# Substitutions in a nanobody against the thioesterase PaaI

Alanine offers a binder little to grip, while glutamate is costly to bury without a polar partner. This site on the bacterial acyl-coenzyme A thioesterase PaaI combined both on a helical surface, beside a loop rich in proline and leucine.

Target sequence: MTDRDTRTDAQALAEACAEAMWAEDHASRGLGMRIDAIAPGRATLSMEISQAMVNGHGIAHGGFIFTLADSAFAFACNGYDNITVAQSNQITYLAPGRLGERLTATAHEVARPGRSGLYDVRVTNPDGTVIAEFRGQSRSLGKPLLPRPDPEGGEK

Starting nanobody: QVQLVETGGGLVQPGGSLRLSCTASGFTFSDYLMNWVRQAPGKGLEWLSLISGKGSYISYADSVKGRFTISRDNAKNTLYLQMNSLQPDDTAVYFCARGNFSYSSSGGLNFAHWGQGTQVTVSS

Here is the predicted structure of the unmutated complex.
Amino acid sequence: MTDRDTRTDAQALAEACAEAMWAEDHASRGLGMRIDAIAPGRATLSMEISQAMVNGHGIAHGGFIFTLADSAFAFACNGYDNITVAQSNQITYLAPGRLGERLTATAHEVARPGRSGLYDVRVTNPDGTVIAEFRGQSRSLGKPLLPRPDPEGGEK
Amino acid sequence: QVQLVETGGGLVQPGGSLRLSCTASGFTFSDYLMNWVRQAPGKGLEWLSLISGKGSYISYADSVKGRFTISRDNAKNTLYLQMNSLQPDDTAVYFCARGNFSYSSSGGLNFAHWGQGTQVTVSS
């Protein structure tokens, strides 16, 4: 056995979890999101505000900004190989997102006691203006996100 | 269109070795976690190993730890499984699969994208 092949650090695990989620994340991919960075309890995603996302003034509907923040939260809290879902989310809009801007959502873990998690997400535009602040409360389900060697245990 | 094609199977004596290959096309290979699974005669699918897109995270089922080695060459869009110390119980069709999986109600694995498989037979 090569010891290097059996060792995994927290960064490698977080990246594998993000890859597993991203493969079938039709919502995030369908809105043109991009994963810019992944680390344990952290995720940076970005999304360009398209014509389909704006009102008649070229301002993004808040639901699309919420969705970007929510995806960043989901990738941040799911980096521990434990399926984790949103329980409660809150957003405060601070400035408009405008057509053509690439907004960046930066999520980080504040606390993770037991099965609960608390995450802050800041959404910024290319100038560094804060567009929104988001706080997500998560709950871990106790089930692995990645494949596990448990071929017959679940039936018993 | 996502395509995965397994090669390298064959007949081998107990204790022998084989190297399986899986050639991927129709997607950005390096962005995706990849798996090896197998199906022995009369049995369901058994998950064997996974490797992350960068190759930095690797996991094995207990049944193959120490004997099988997963690897990938992202420049060649190819996934590998080096199988050593093969035994008759390793006789199966071997598949590569992209992404995560779930168990079906019948106890089988489900992947959205997997190949046609390559037969490995271990016998004297």
């Amino acid at each position: 056995m090569t010891d290097r092949d059996t060792r995994t650090d927290a960064q490698a695990l977080a990246e594998a979890c993000a890859e597993a989620m991203w493969a079938e994340d039709h919502a995030s991919r369908g809105l043109g999101m991009r994963i810019d960075a992944i680390a344990p309890g952290r995720a940076t995603l970005s999304m360009e505000i398209s014509q389909a996302m704006v009102n008649g003034h070229g301002i993004a509907h808040g639901g699309f900004i919420f969705t970007l923040a929510d995806s960043a939260f989901a990738f941040a809290c799911n980096g521990y190989d434990n399926i984790t879902v949103a329980q409660s989310n809150q957003i405060t809009y601070l400035a408009p997102g405008r057509l053509g801007e690439r907004l960046t959502a930066t999520a980080h873990e504040v606390a993770r006691p037991g099965r609960s998690g608390l995450y802050d997400v800041r959404v910024t535009n290319p100038d560094g203006t804060v567009i929104a602040e988001f706080r997500g409360q998560s709950r871990s389900l106790g089930k692995p996100l990645l494949p596990r060697p448990d071929p017959e245990g679940g039936e018993k | 269109q996502v395509q995965l094609v397994e090669t390298g199977g064959g007949l081998v004596q107990p204790g022998g070795s084989l190297r399986l290959s899986c050639t991927a096309s129709g997607f950005t290979f390096s962005d995706y976690l990849m798996n090896w699974v197998r199906q022995a005669p009369g049995k369901g699918l058994e998950w064997l190993s996974l490797i992350s897109g960068k190759g930095s995270y690797i996991s094995y089922a207990d049944s193959v730890k120490g004997r099988f080695t997963i690897s990938r060459d992202n420049a060649k869009n190819t996934l590998y499984l080096q199988m050593n110390s093969l035994q008759p119980d390793d006789t199966a069709v071997y598949f590569c699969a992209r992404g995560n999986f779930s168990y079906s109600s019948s106890g089988g694995l489900n992947f959205a994208h997997w190949g046609q498989g390559t037969q490995v037979t271990v016998s004297s």

All structures and outcomes here were computed rather than measured, and real binding may differ. Residues are numbered sequentially along each chain, without an antibody numbering scheme. Each mutant was made from, and compared with, the best design so far.

## S52T

Ser52, in the binder's CDR2 loop, rested against target Ala16. Replacing it with threonine was predicted to be deleterious. The mutant had no reliable pose, so contacts could not explain the cost of the added methyl group.

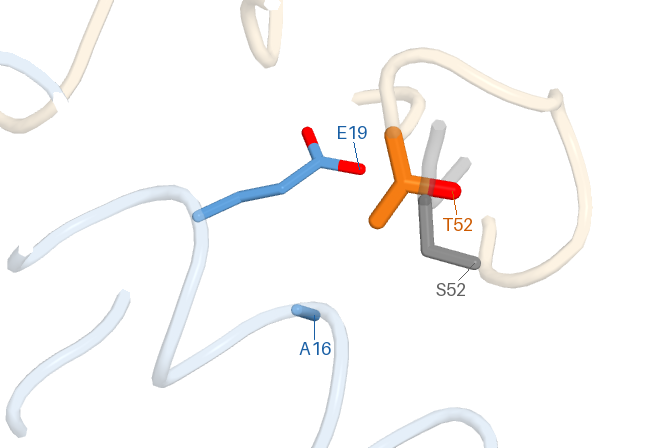
S52T near target Ala16 and Glu19, with the old side chain gray, the new one orange and target residues blue. The close-ups each come from a single predicted structure, whose polar contacts are dashed; the text counts only contacts that most of the models share.

## L33I, S52T and A112G

Binder Leu33 (CDR1) and Ser52 both touched target Ala16, while Ala112 (CDR3) grazed target Glu24. With all three substituted, predicted affinity decreased sharply. The binding geometry was uncertain, and no single substitution could be blamed.

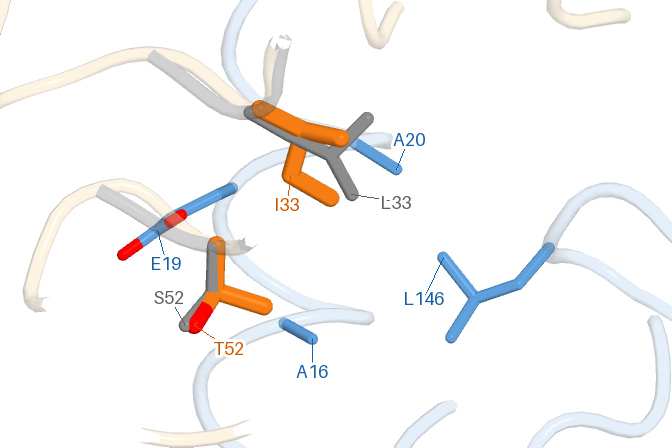
L33I and S52T, overlaid on the earlier pose, with target Ala16, Glu19 and Ala20.

## Y57I

Isoleucine replaced CDR2 Tyr57, which lay across target Ala12, Leu13, Ala16 and Leu146. The predicted effect was strongly negative. No dependable pose emerged, perhaps because a smaller, branched side chain could not cover this nonpolar patch as the ring had.

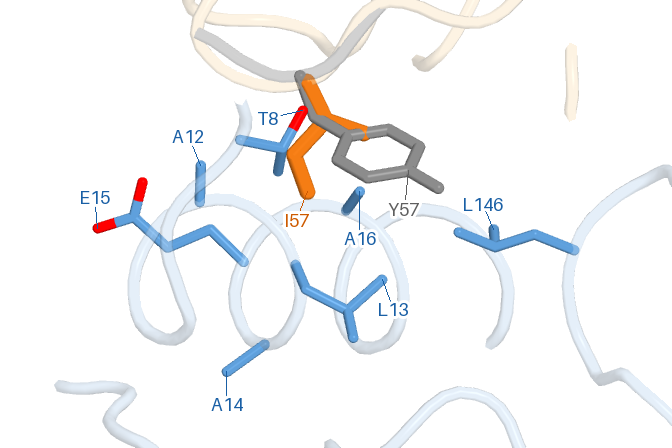
Y57I, overlaid on the earlier pose, with target Ala12, Leu13, Ala16 and Leu146.

## Y32H, S52T and F101R

CDR1 Tyr32 touched target Ala23 and hydrogen-bonded to target Arg29, while CDR3 Phe101 met target Pro147. Substituting both alongside S52T was predicted to be highly deleterious. The complex was poorly defined; putting a charge against the nonpolar proline may have contributed.

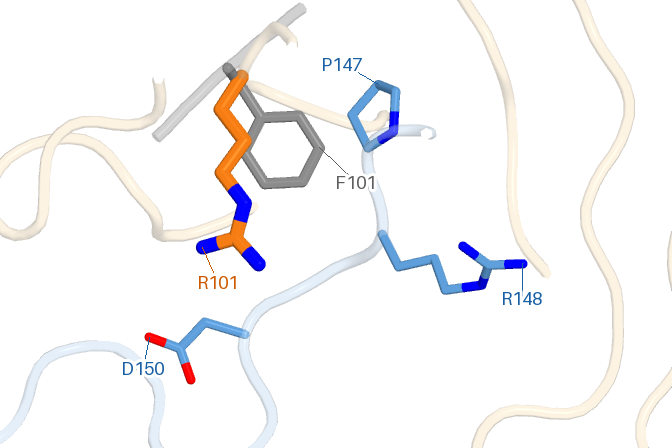
F101R with target Pro147, Arg148 and Asp150.

## L33I, N100F and Y103G

L33I was combined with substitutions at two CDR3 residues. Asn100 contacted target Ala20 and hydrogen-bonded to the backbone of target Leu145, whereas Tyr103 had no consistent partner. Predicted affinity decreased, and without a trustworthy pose the cause remained open.

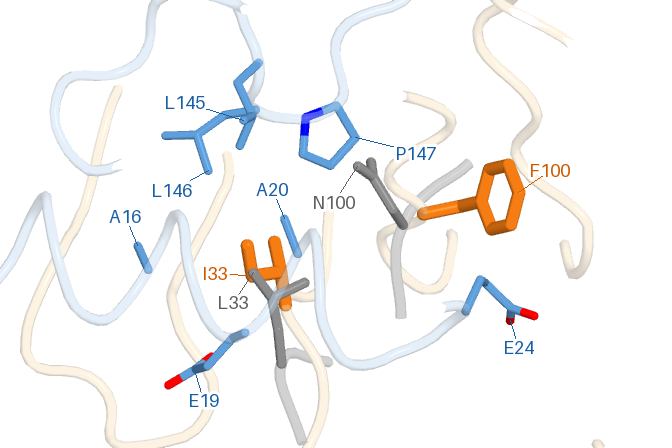
N100F and L33I with target Ala16, Ala20, Leu145 and Leu146.

## L33H

Histidine took the place of binder Leu33, next to target Ala16. This was predicted to be strongly deleterious. The nanobody could not be placed reliably, and a polar ring plausibly suited the alanine's methyl group less well than an aliphatic chain.

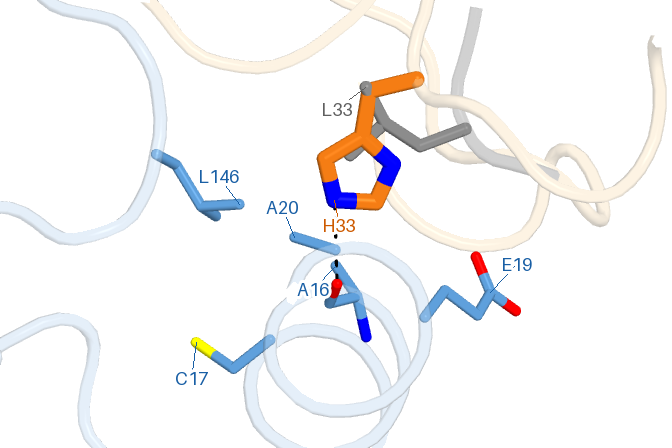
L33H with target Ala16, Glu19 and Ala20.

## Y32H, S52T and N100F

This mutant altered all three CDRs, where Tyr32 met target Ala23 and Arg29, Ser52 met target Ala16, and Asn100 met target Ala20 and Leu145. A large decrease in affinity was predicted. New contacts were unresolved, though losing two hydrogen-bonding side chains could have mattered.

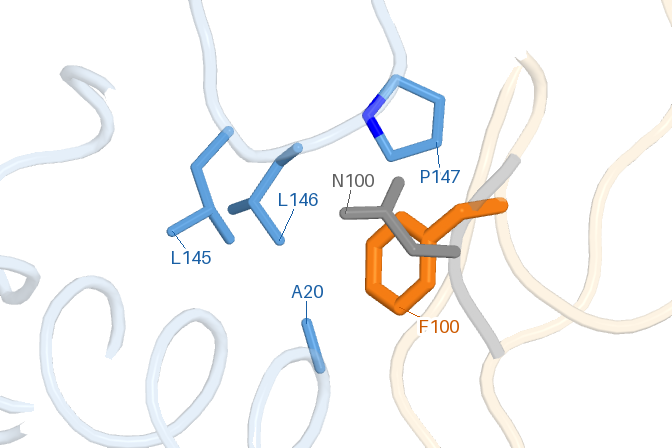
N100F with target Ala20, Leu145, Leu146 and Pro147.

## I58Y

CDR2 Ile58, which made no lasting contact with the target, became tyrosine. The substitution was predicted to be neutral. Tyr58 leaned on target Arg4 and hydrogen-bonded to its backbone, but contacts with a possibly mobile chain end may be worth little. The starting nanobody remained the best design so far.

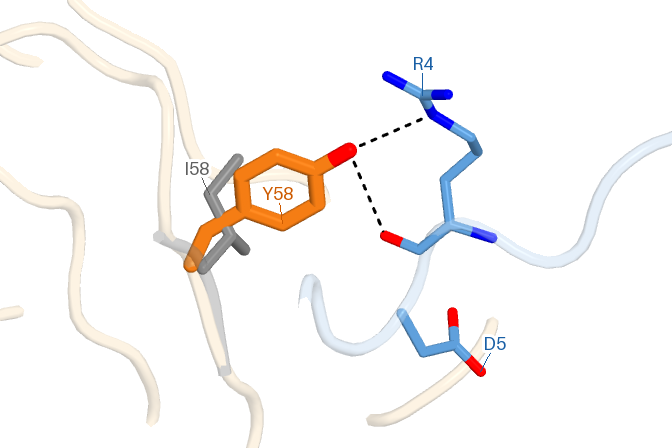
I58Y with target Arg4 and Asp5.

## Y57P

Proline replaced binder Tyr57 over target Ala12, Leu13, Ala16 and Leu146. Predicted affinity fell steeply, and no clear pose was found. As with isoleucine, loss of the broad ring was a likely cause, and proline may also have strained the backbone.

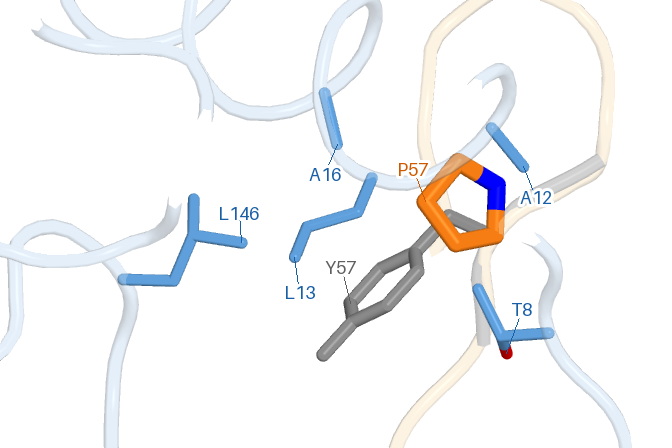
Y57P, overlaid on the earlier pose, with target Ala12, Leu13, Ala16 and Leu146.

## L33K, S56V and A112K

Binder Leu33 sat against target Ala16, Ser56 (CDR2) brushed target Ala12 and Glu15, and binder Ala112 just reached target Glu24. Substituting all three had a strongly negative predicted effect. The interface was unresolved. Burying lysine at position 33 might have been costly despite the nearby glutamates, but it was not tested alone.

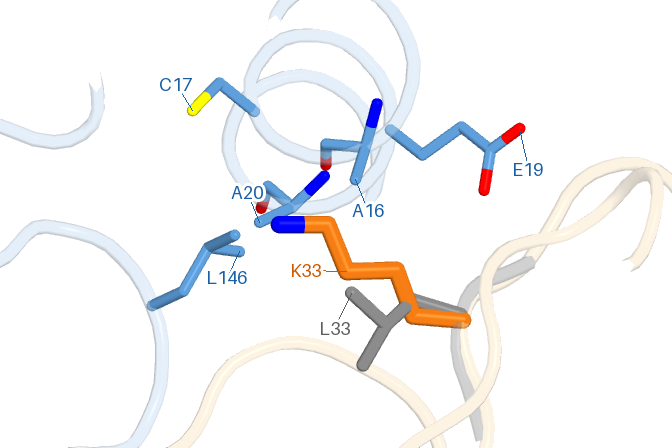
L33K, overlaid on the earlier pose, with target Ala16, Glu19 and Ala20.

## L33I, S52T and N100P

Here the substitutions fell on binder Leu33 and Ser52, both against target Ala16, and on Asn100, which engaged target Ala20 and Leu145. The combination was predicted to be highly beneficial and became the best design so far.

The nanobody shifted. Its Ile33 now contacted target Glu19 and Ala20, Thr52 stayed on target Ala16, and Pro100 met target Glu24. Binder Arg98 gained a salt bridge to Glu24 and Phe101 reached target Leu146, while binder Lys54 lost its salt bridge to target Glu15.

L33I and S52T had previously appeared only in deleterious mutants. Proline may have restrained CDR3 in a shape that accommodated them, but N100P was never tested alone, so the gain belonged to the set. All three were carried forward.

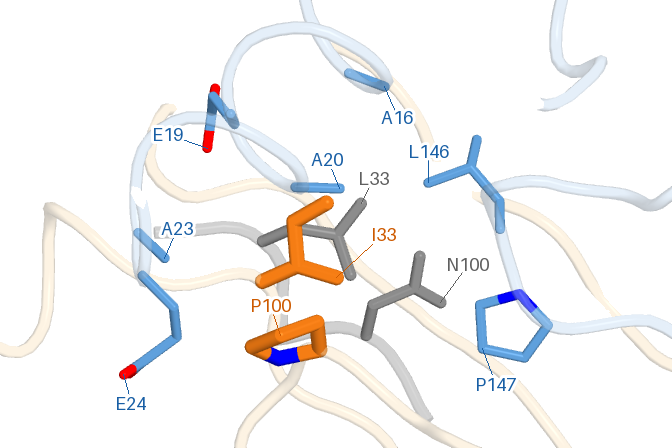
L33I and N100P with target Ala16, Glu19, Ala20 and Glu24.

## I33V, Y57W and G107R

In the shifted binder, Ile33 touched target Glu19 and Ala20, Tyr57 covered target Ala12, Leu13 and Ala16, and Gly107 (CDR3) skimmed target Asp150. Predicted affinity decreased greatly when all three were replaced. With no credible pose, lost packing at position 33 could not be distinguished from crowding at the other two.

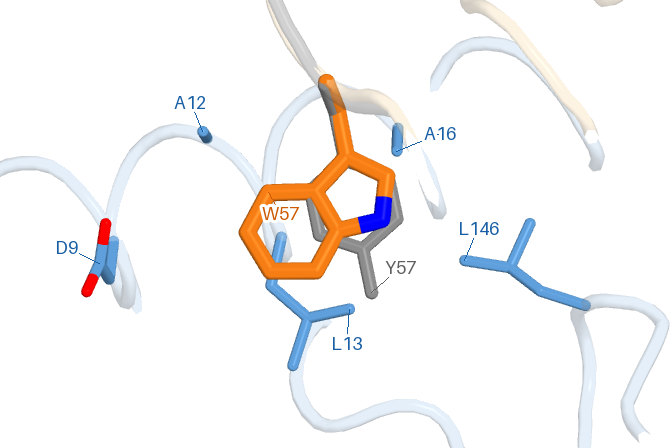
Y57W, overlaid on the earlier pose, with target Ala12, Leu13 and Ala16.

## Y32R

Arginine replaced binder Tyr32, which lay against target Ala23. The predicted effect was positive, and this mutant became the best design so far. Arg32 kept the Ala23 contact and formed a salt bridge with target Glu24, as binder Arg98 lost its own. Binder Tyr103 also gained a hydrogen bond to the backbone of target Arg148. Arginine probably fitted because its aliphatic stem could cover the alanine while its charged tip reached the glutamate.

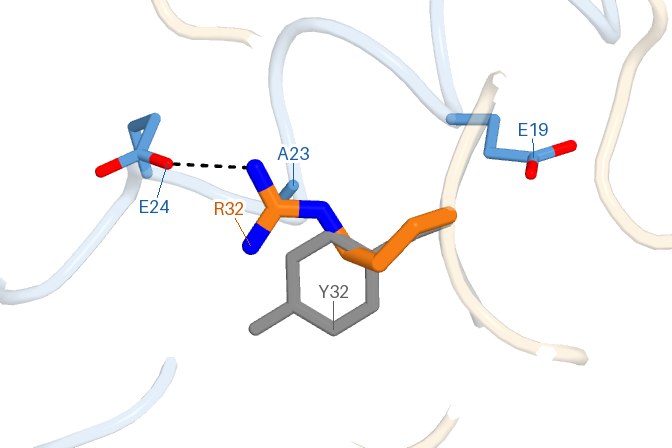
Y32R with target Glu19, Ala23 and Glu24.

## G99V

CDR3 Gly99, in marginal contact with target Glu24, became valine. This substitution was predicted to be severely deleterious. No convincing complex emerged; the loop may have needed glycine's small size or its unusual backbone angles.

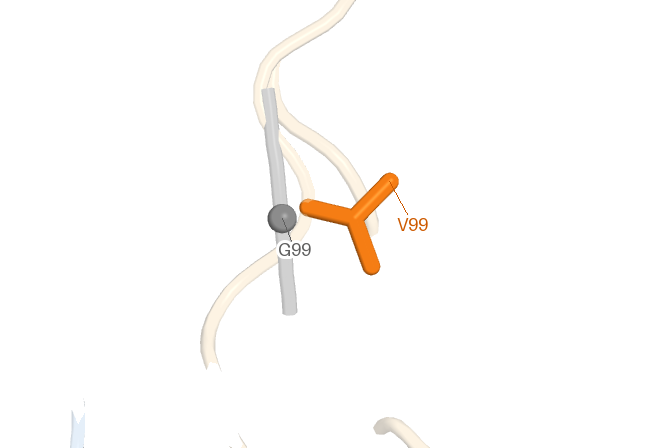
G99V, overlaid on the earlier pose, with no target residue near enough to draw.

## R32F

Phenylalanine replaced binder Arg32, the partner of target Ala23 and Glu24. Predicted affinity decreased, so arginine was retained. Phe32 still touched Ala23, and binder Arg98 resumed its salt bridge to Glu24. As the comparison with tyrosine had suggested, the glutamate seemed better served from position 32.

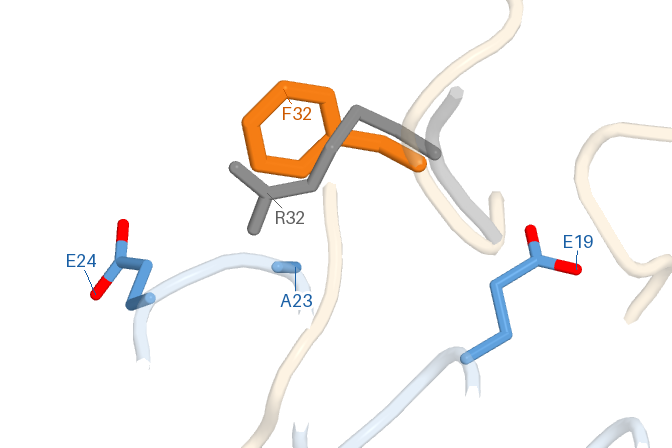
R32F with target Glu19, Ala23 and Glu24.

## I33P, P100K and Y103L

Binder Ile33 contacted target Glu19 and Ala20, Pro100 met target Glu24, and Tyr103 bonded to the backbone of target Arg148. The predicted effect of replacing them was large and negative. The pose was indeterminate, and both altered loop shapes and the missing tyrosine hydroxyl were possible causes.

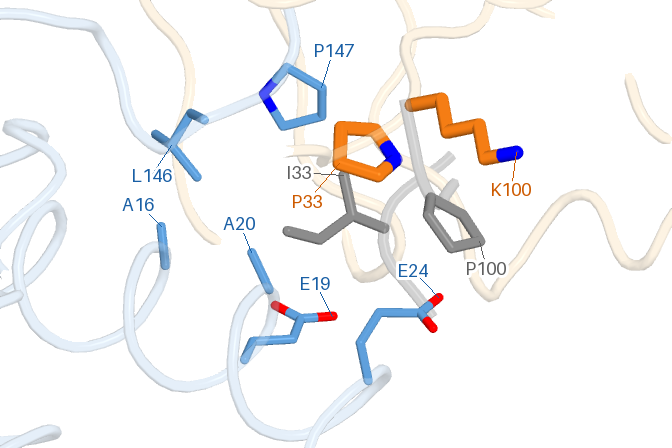
I33P and P100K with target Glu19, Ala20 and Glu24.

## The final design and what the predictions favored

The best design overall carried Y32R, L33I, S52T and N100P. Its interface was modelled with confidence, and its predicted affinity was far above that of the starting nanobody.

Final sequence: QVQLVETGGGLVQPGGSLRLSCTASGFTFSDRIMNWVRQAPGKGLEWLSLITGKGSYISYADSVKGRFTISRDNAKNTLYLQMNSLQPDDTAVYFCARGPFSYSSSGGLNFAHWGQGTQVTVSS

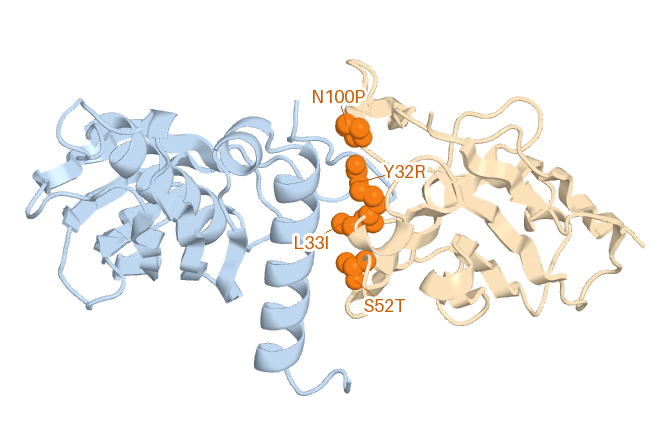
The final complex, with the target pale blue, the binder pale orange and the substituted side chains as orange spheres.

The predictions favored nonpolar cover for the target's helical alanines: a tyrosine ring at binder position 57 over Ala12, Leu13 and Ala16, and an aliphatic residue at binder position 33. Ile33, Thr52 and Pro100 were favored as a group. The target's glutamates had polar partners, with binder Arg32 pairing with Glu24 and the backbone of binder Gly53 bonding to Glu19. On the target's loop, binder Trp47, Phe101 and Phe111 gathered around Pro147, although Trp47 and Phe111 were never varied.

The predictions disfavored isoleucine or proline at binder position 57, histidine at 33, valine at 99, an aromatic ring in place of Arg32, and S52T on its own.